# Side-chain swaps in a minibinder for a Chloroflexota protein

The target is the virulence factor domain-containing protein from Chloroflexota.

Target sequence: MKVRLMYWKEIPVQVQATKDSETQSLPLDSRFQEAVDAISMMEGSYGSDEYLDAWEWGEYFEMPGELDDVLNSVVDRYNKGMPQNFVAKLRDLHTNGSRTPSAGSIDGWIKSN

Starting binder: MFTRKERKEIYRELKKEGVDEGDIYRLLGMLRAYSKENGEFENSSEFKSEKKFLLQQLVEKYPEIAEAVKKLQ

The predicted pose of the binder on its target:
Amino acid sequence: MKVRLMYWKEIPVQVQATKDSETQSLPLDSRFQEAVDAISMMEGSYGSDEYLDAWEWGEYFEMPGELDDVLNSVVDRYNKGMPQNFVAKLRDLHTNGSRTPSAGSIDGWIKSN
Amino acid sequence: MFTRKERKEIYRELKKEGVDEGDIYRLLGMLRAYSKENGEFENSSEFKSEKKFLLQQLVEKYPEIAEAVKKLQ
């Protein structure tokens, strides 16, 4: 089946999986939506067309198994693996001009323990 | 296609119902991303399914909006 995440710029918020024309979604932990609020306010895009235009899909990747198992597995990976301080890291990158505000750019921060 | 007119209508209805503006913007942004990629005529059933999912998440947070949400689907 094919899987992807919905991002606001580089921040993931939701997982979607599609198997045999059946599509289901699950949200990530609320801390990801809270991150979108914090970063959008910091950069000044909150409530603007830039904010709305920044929601984008990441690339599809393939996974075997059943929809609910795959959804929970990917959600768990992001919820548990994204550093607890990832918002602070984004603020620092923004301040020093090193931020890459595009889907998937911080997925490499996810710890695979 | 998920138009600017439709987005403004959803915003107006949910704001009237007392939904937080941040929750409204998040809903509209996600639906816009779905519409841009899939197009209304390519994958309208997936768009409708995701719209239903996102609106039901709002109803979980704001149970009182359940009737208004039915009108938006």
């Amino acid at each position: 089946m094919k899987v992807r995440l919905m991002y606001w710029k580089e921040i993931p918020v939701q997982v979607q999986a599609t198997k045999d024309s059946e599509t289901q979604s699950l949200p990530l932990d609320s801390r990801f939506q809270e991150a979108v609020d914090a970063i959008s306010m910091m950069e000044g895009s909150y409530g603007s067309d830039e904010y709305l235009d920044a929601w984008e899909w990441g690339e599809y990747f393939e996974m075997p198994g059943e929809l609910d198992d795959v959804l929970n597995s990917v959600v768990d990976r992001y919820n548990k693996g994204m550093p607890q301080n990832f918002v602070a890291k984004l603020r620092d990158l923004h301040t020093n001009g090193s931020r890459t505000p595009s889907a998937g750019s911080i997925d490499g921060w996810i710890k695979s323990n | 296609m998920f138009t600017r007119k439709e987005r403004k209508e959803i915003y107006r209805e949910l704001k009237k119902e007392g939904v937080d503006e941040g929750d409204i913007y998040r809903l509209l942004g996600m639906l816009r991303a779905y519409s841009k990629e899939n197009g209304e005529f390519e994958n309208s059933s997936e768009f409708k399914s995701e719209k239903k999912f996102l609106l039901q998440q709002l109803v979980e947070k704001y149970p009182e909006i359940a009737e208004a949400v039915k009108k938006l689907q």

All structures and binding outcomes here are computed predictions, not laboratory measurements.

## Helix 2 and its neighbours

Step 1. What happens when the binder takes A to D at position 33, Y to I at position 34 and Q to M at position 57? A33 rests on target M6 and W55, Y34 on W57, and Q57 grazes Q14 and P27.

Prediction: The variant underperforms in silico against the parent, the best design so far. It has no reliable bound pose. Burying a charge at position 33 may be costly, but no swap is isolated.

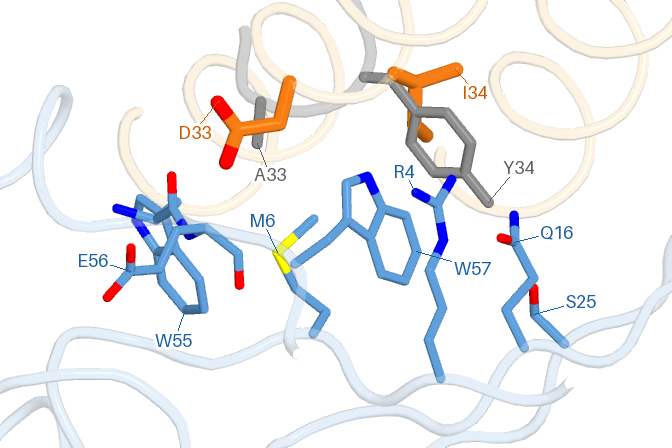
A to D at position 33 and Y to I at position 34 (old side chains gray, new orange), with target M6, W55 and W57 (blue). Throughout, dashed lines are the polar contacts of just the one model drawn; the text follows the consensus of the predictions, so the two can differ.

Step 2. Binder R32 forms a salt bridge with target D53. What does R to K at position 32 do?

Prediction: The ranking hardly moves, and the parent stays. Lysine keeps the charge and the bridge, although binder K36 loses its own bridge to D53.

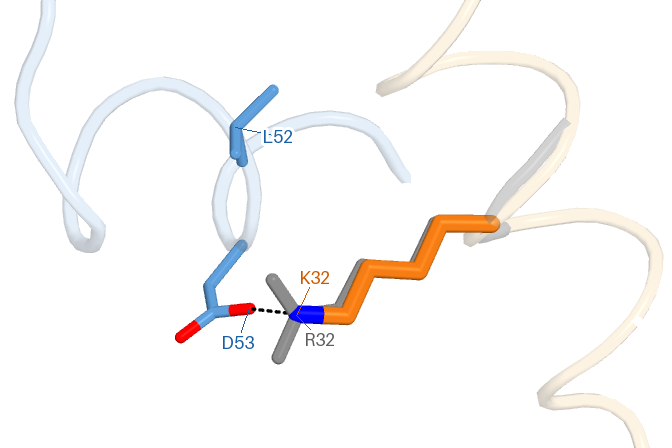
R to K at position 32, beside target L52 and D53.

Step 3. What about Y to L at position 34 with Q to E at position 56? Binder Y34 lies against target W57, while Q56 has no steady partner.

Prediction: The modelled interface improves, and both swaps are kept. L34 still meets W57, while binder E37 stops packing there. The ring appears dispensable, but either swap could explain the gain.

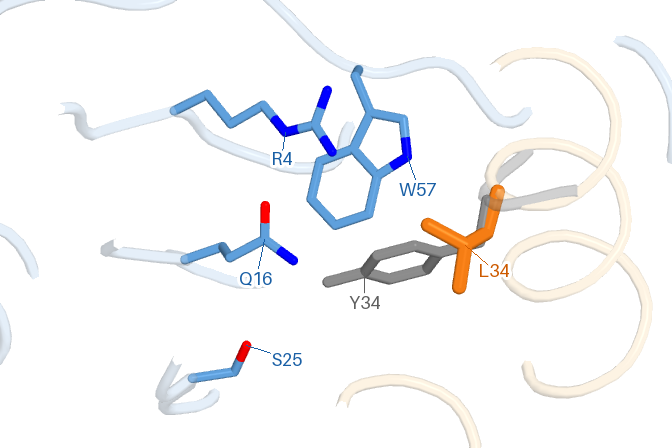
Y to L at position 34, near target R4 and W57.

Step 4. Binder A33 sits against target M6 and W55. How does A to Y at position 33 fare?

Prediction: It ranks worse and is dropped, with no dependable placement on the target. Together with step 1, this suggests a snug nonpolar site suited to a methyl group.

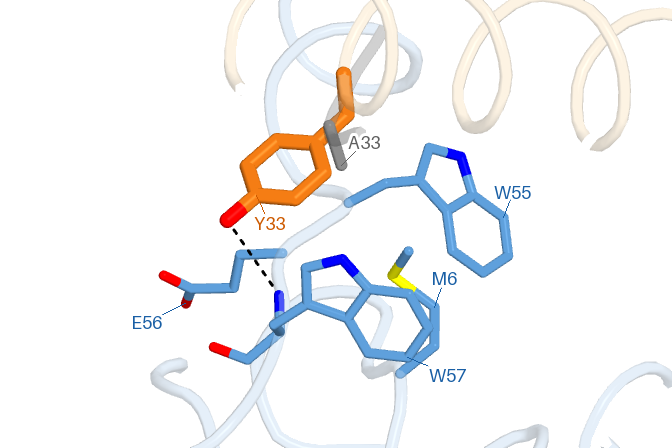
A to Y at position 33, with target M6 and W55.

Step 5. What follows from R to K at position 4, M to W at position 30 and Q to F at position 57? Binder R4 brushes target D49, M30 nestles among M6, V13 and W55, and Q57 leans on P27.

Prediction: The trio underperforms in silico and is discarded. No convincing complex emerges. Tryptophan may overfill the space that flexible methionine occupies, though the other swaps could contribute.

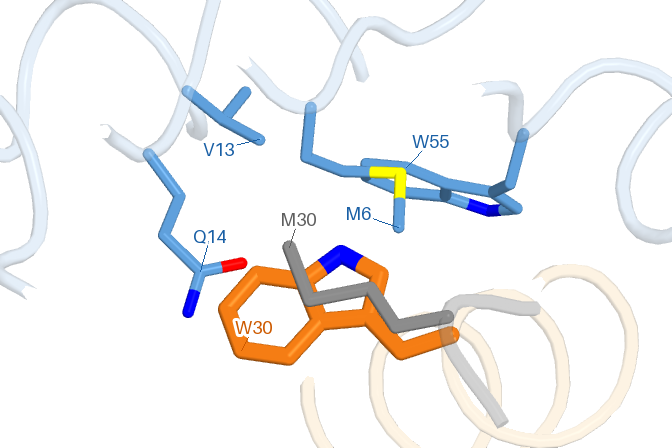
M to W at position 30, among target M6, V13 and W55.

## Around target Y46 and L52

Step 6. The backbone of binder G22 hydrogen-bonds to target Y46. What is the effect of G to A at position 22?

Prediction: Predicted affinity rises, and A22 joins the parent. The backbone bond persists, while binder F53 loses contact with target Q14. With no contact gained, the likely reason is that alanine steadies the helix.

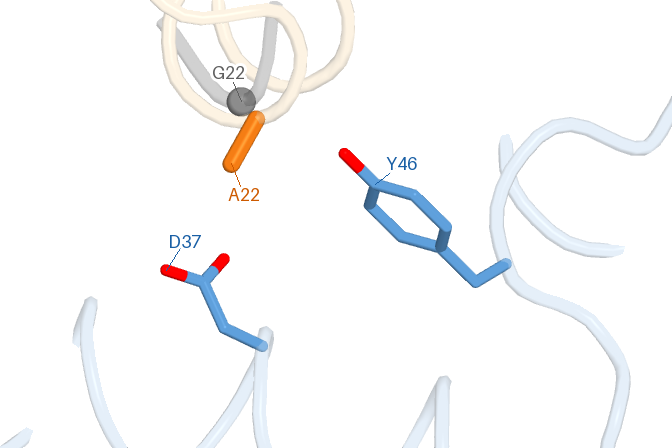
G to A at position 22, near target D37 and Y46.

Step 7. Binder G29 only skims target L52 and W55. What comes of G to S at position 29?

Prediction: The modelled interface deteriorates sharply, so glycine stays. No trustworthy pose remains, perhaps because the helix runs too close to the target here to admit a side chain.

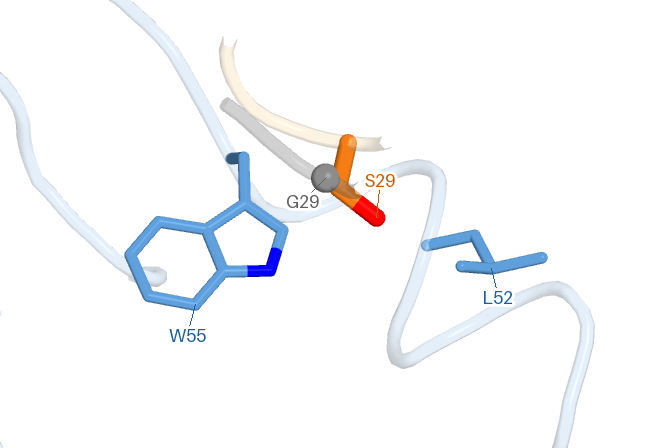
G to S at position 29, facing target L52 and W55.

Step 8. Binder Y25 lies across target Y46, G47 and Y51. How does Y to V at position 25 compare?

Prediction: It ranks far worse and is set aside, lacking a credible bound arrangement. Valine may be too short to reach the tyrosines, and its beta-branching suits helices poorly.

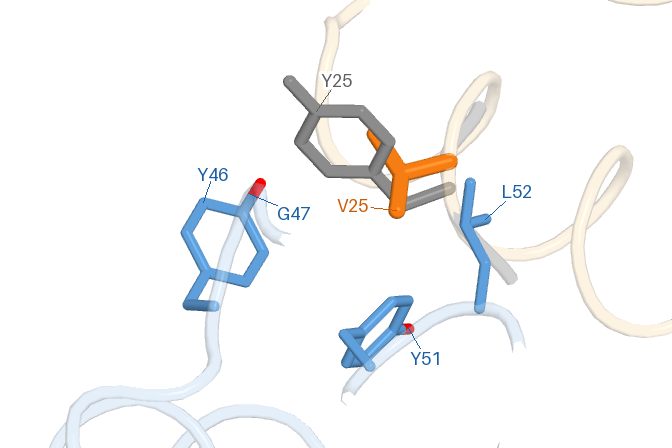
Y to V at position 25, with target Y46, G47 and Y51.

Step 9. Binder A22 bonds through its backbone to target Y46. What does A to S at position 22 bring?

Prediction: Predicted affinity is about level, and alanine stays. Serine retains the bond and packs against Y46, and binder F53 regains target Q14, without evident benefit.

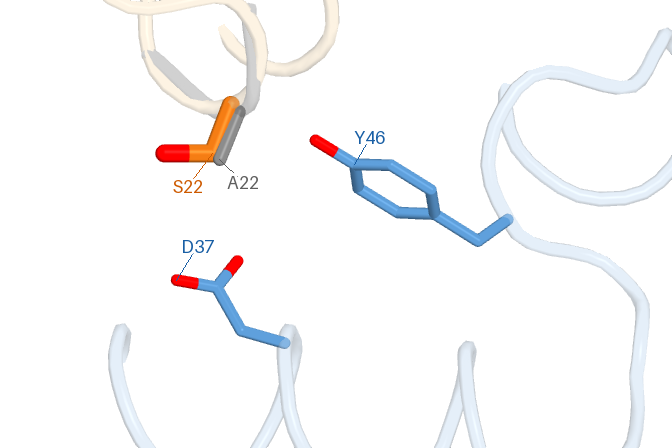
A to S at position 22, beside target D37 and Y46.

Step 10. What about Y to L at position 25, where the binder's tyrosine covers target Y46, G47 and Y51?

Prediction: This design outperforms the parent in silico and replaces it. Leucine gives up G47 but holds both tyrosines. It probably supplies the nonpolar reach that valine lacks while sitting comfortably in a helix.

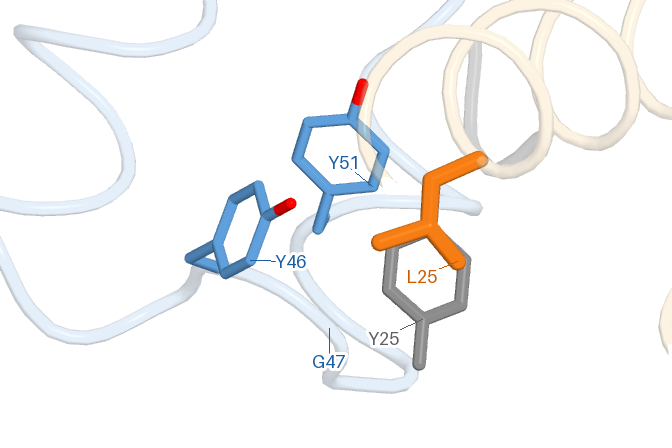
Y to L at position 25, against target Y46, G47 and Y51.

Step 11. Binder G29 lightly touches target L52 and W55. What happens with G to Y at position 29?

Prediction: Predicted affinity falls steeply, and the swap is rejected. The binder cannot be placed with confidence. Since small serine and large tyrosine fare alike, there is probably no spare room.

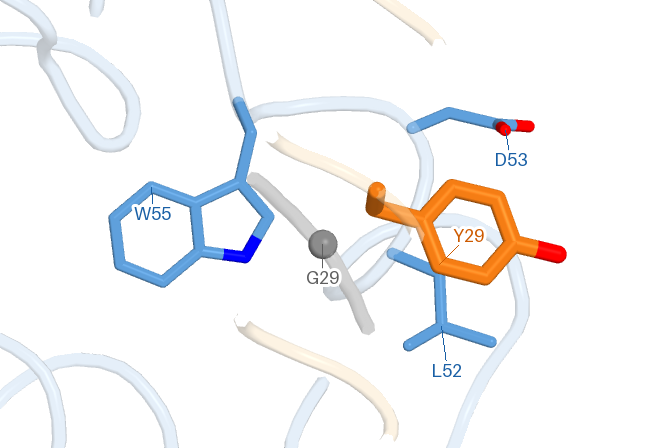
G to Y at position 29, near target L52, D53 and W55.

Step 12. Binder R7, in helix 1, just reaches target L52. What does R to K at position 7 do?

Prediction: The design ranks far worse, so arginine remains. Lysine has no lasting target contact, while binder A22 gains packing against target Y46. These small shifts do not explain so large a loss.

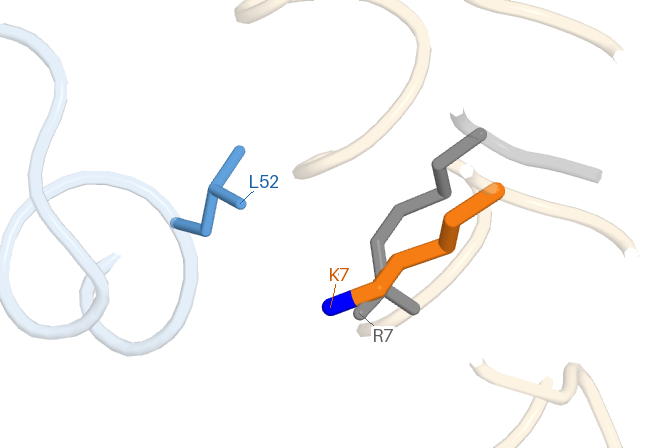
R to K at position 7, with target L52.

## Along the target's strands and D53

Step 13. In the parent, binder L34 makes only glancing contact with target W57. How does L to T at position 34 fare?

Prediction: The modelled interface improves, and T34 is carried forward. It hydrogen-bonds to W57. Binder R26 also gains a hydrogen bond to target Q33, while binder E50 loses one to target Q16. A defined polar contact plausibly serves better than loose packing.

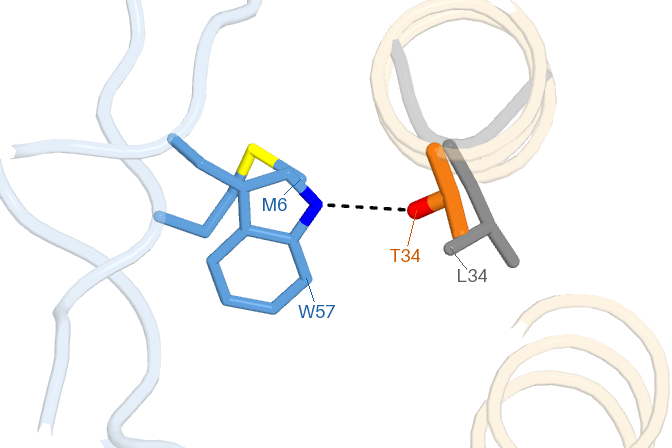
L to T at position 34, beside target M6 and W57.

Step 14. What results from R to K at position 32, S to T at position 44 and S to R at position 49? Binder R32 pairs with target D53, S44 has no steady contact, and S49 grazes target T23.

Prediction: The combination ranks better and becomes the parent. K32 keeps the salt bridge, T44 stays unengaged, and R49 packs against T23. Lysine alone was neutral earlier, so R49's longer reach is a plausible but unproven cause.

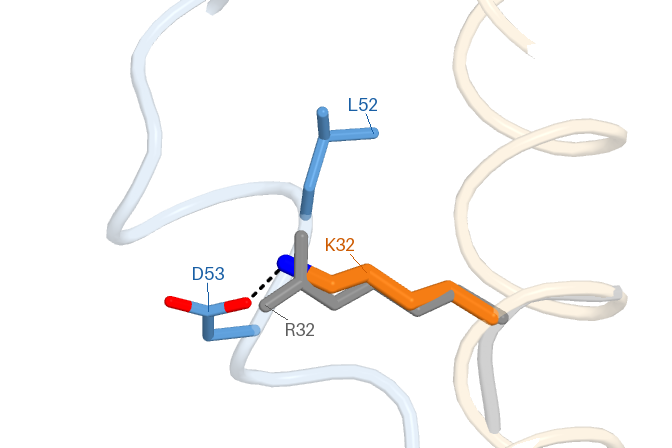
R to K at position 32, with target L52 and D53.

Step 15. Binder S45, in helix 3, has no regular target partner. What about S to P at position 45?

Prediction: The two designs perform alike in silico, and serine stays. Proline makes no steady contact either, and may be tolerated because it sits near the helix's start.

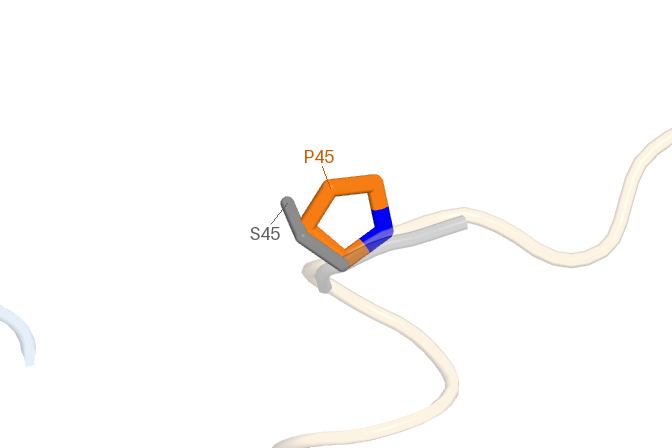
S to P at position 45, with no target residue close enough to draw.

Step 16. Binder E50 hydrogen-bonds to target Q14 and rests on W57. What follows E to Q at position 50?

Prediction: Predicted affinity holds steady, leaving the parent in place. Glutamine preserves both contacts, suggesting that they need no negative charge.

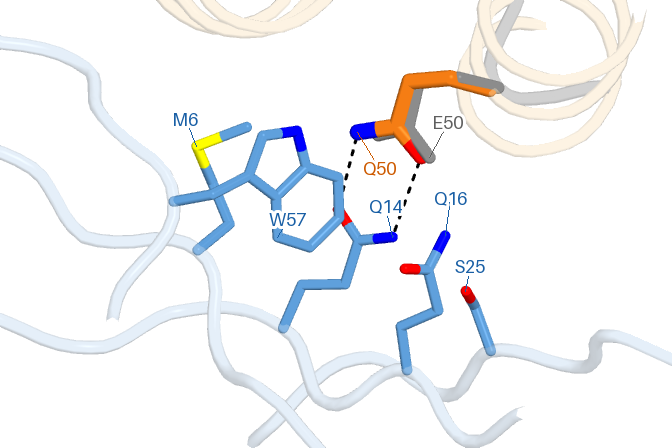
E to Q at position 50, near target Q14, Q16 and W57.

## The ends of helix 2

Step 17. What do K to E at position 5 and A to S at position 22 do together? Binder K5 has no stable target contact, and A22's backbone bonds to target Y46.

Prediction: The pair ranks about the same and is not adopted. E5 remains unengaged. S22 keeps the backbone bond, packs against Y46 and hydrogen-bonds to target D37. Serine's weaker helix preference may offset those additions.

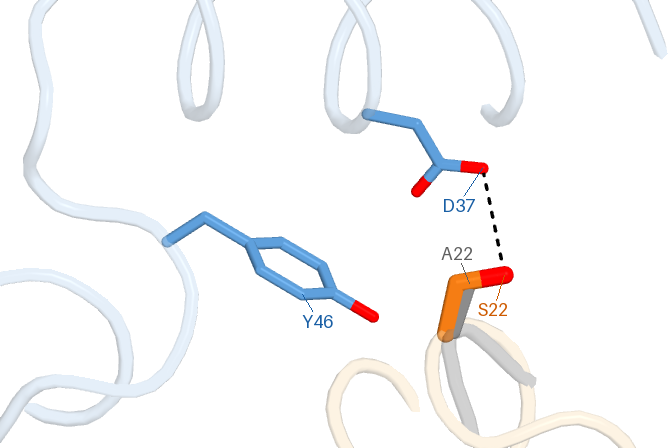
A to S at position 22, with target D37 and Y46.

Step 18. Binder N38 makes no persistent contact with the target. How does N to Q at position 38 compare?

Prediction: The ranking is essentially unchanged, and the parent stands. Glutamine finds no partner either. Binder R26 loses its hydrogen bond to target Q33, apparently at little cost.

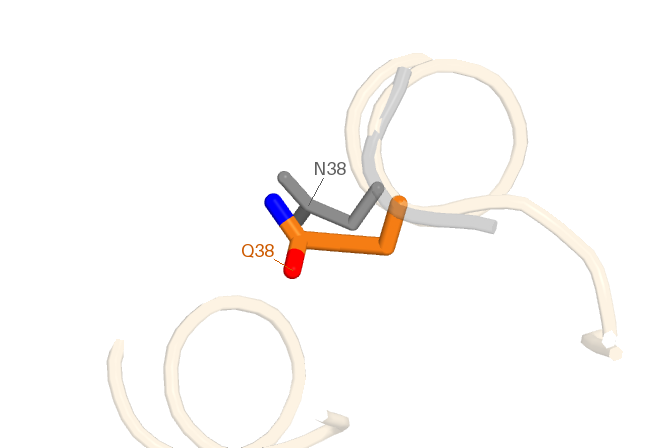
N to Q at position 38, with no target residue near enough to show.

## The interface as a whole

The best design comes from step 14 and ranks far better than the start, with a confidently predicted interface. It carries the new residues A22, L25, K32, T34, T44, R49 and E56.

Final binder: MFTRKERKEIYRELKKEGVDEADILRLLGMLKATSKENGEFENTSEFKREKKFLLEQLVEKYPEIAEAVKKLQ

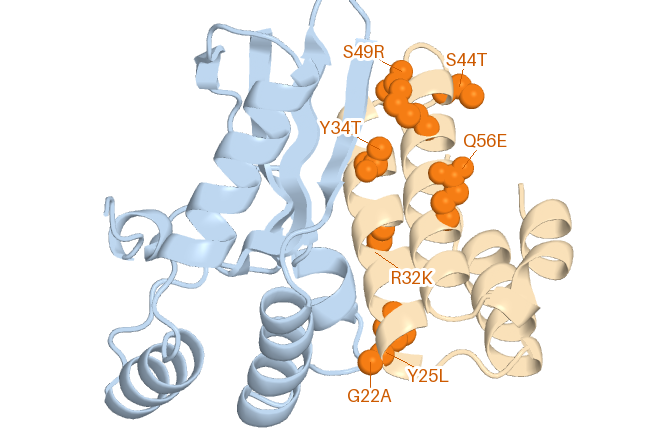
The final complex, with the target pale blue, the binder pale orange and side chains that differ from the start as orange spheres.

The predictions favor a binder whose helix 2 fits closely against the target's nonpolar surface: leucine at position 25 on target Y46 and Y51, and methionine at 30 and alanine at 33 on target M6 and W55. They prefer glycine at 29, alanine or serine at 22, and threonine at 34 to bond with target W57.

Charged contacts surround this core. Binder K32 and K36 pair with target D53, binder R26 with target D37, and binder E37 and E46 with target R4. Along helix 3, R49, F53 and Q57 lie on the target strand from T23 to P27, while position 50 accepts glutamate or glutamine.

The predictions argue against serine or tyrosine at binder position 29, valine at 25, tyrosine at 33 and lysine at 7. Aspartate at 33 and tryptophan at 30 are also suspect, though each was tried only alongside other swaps.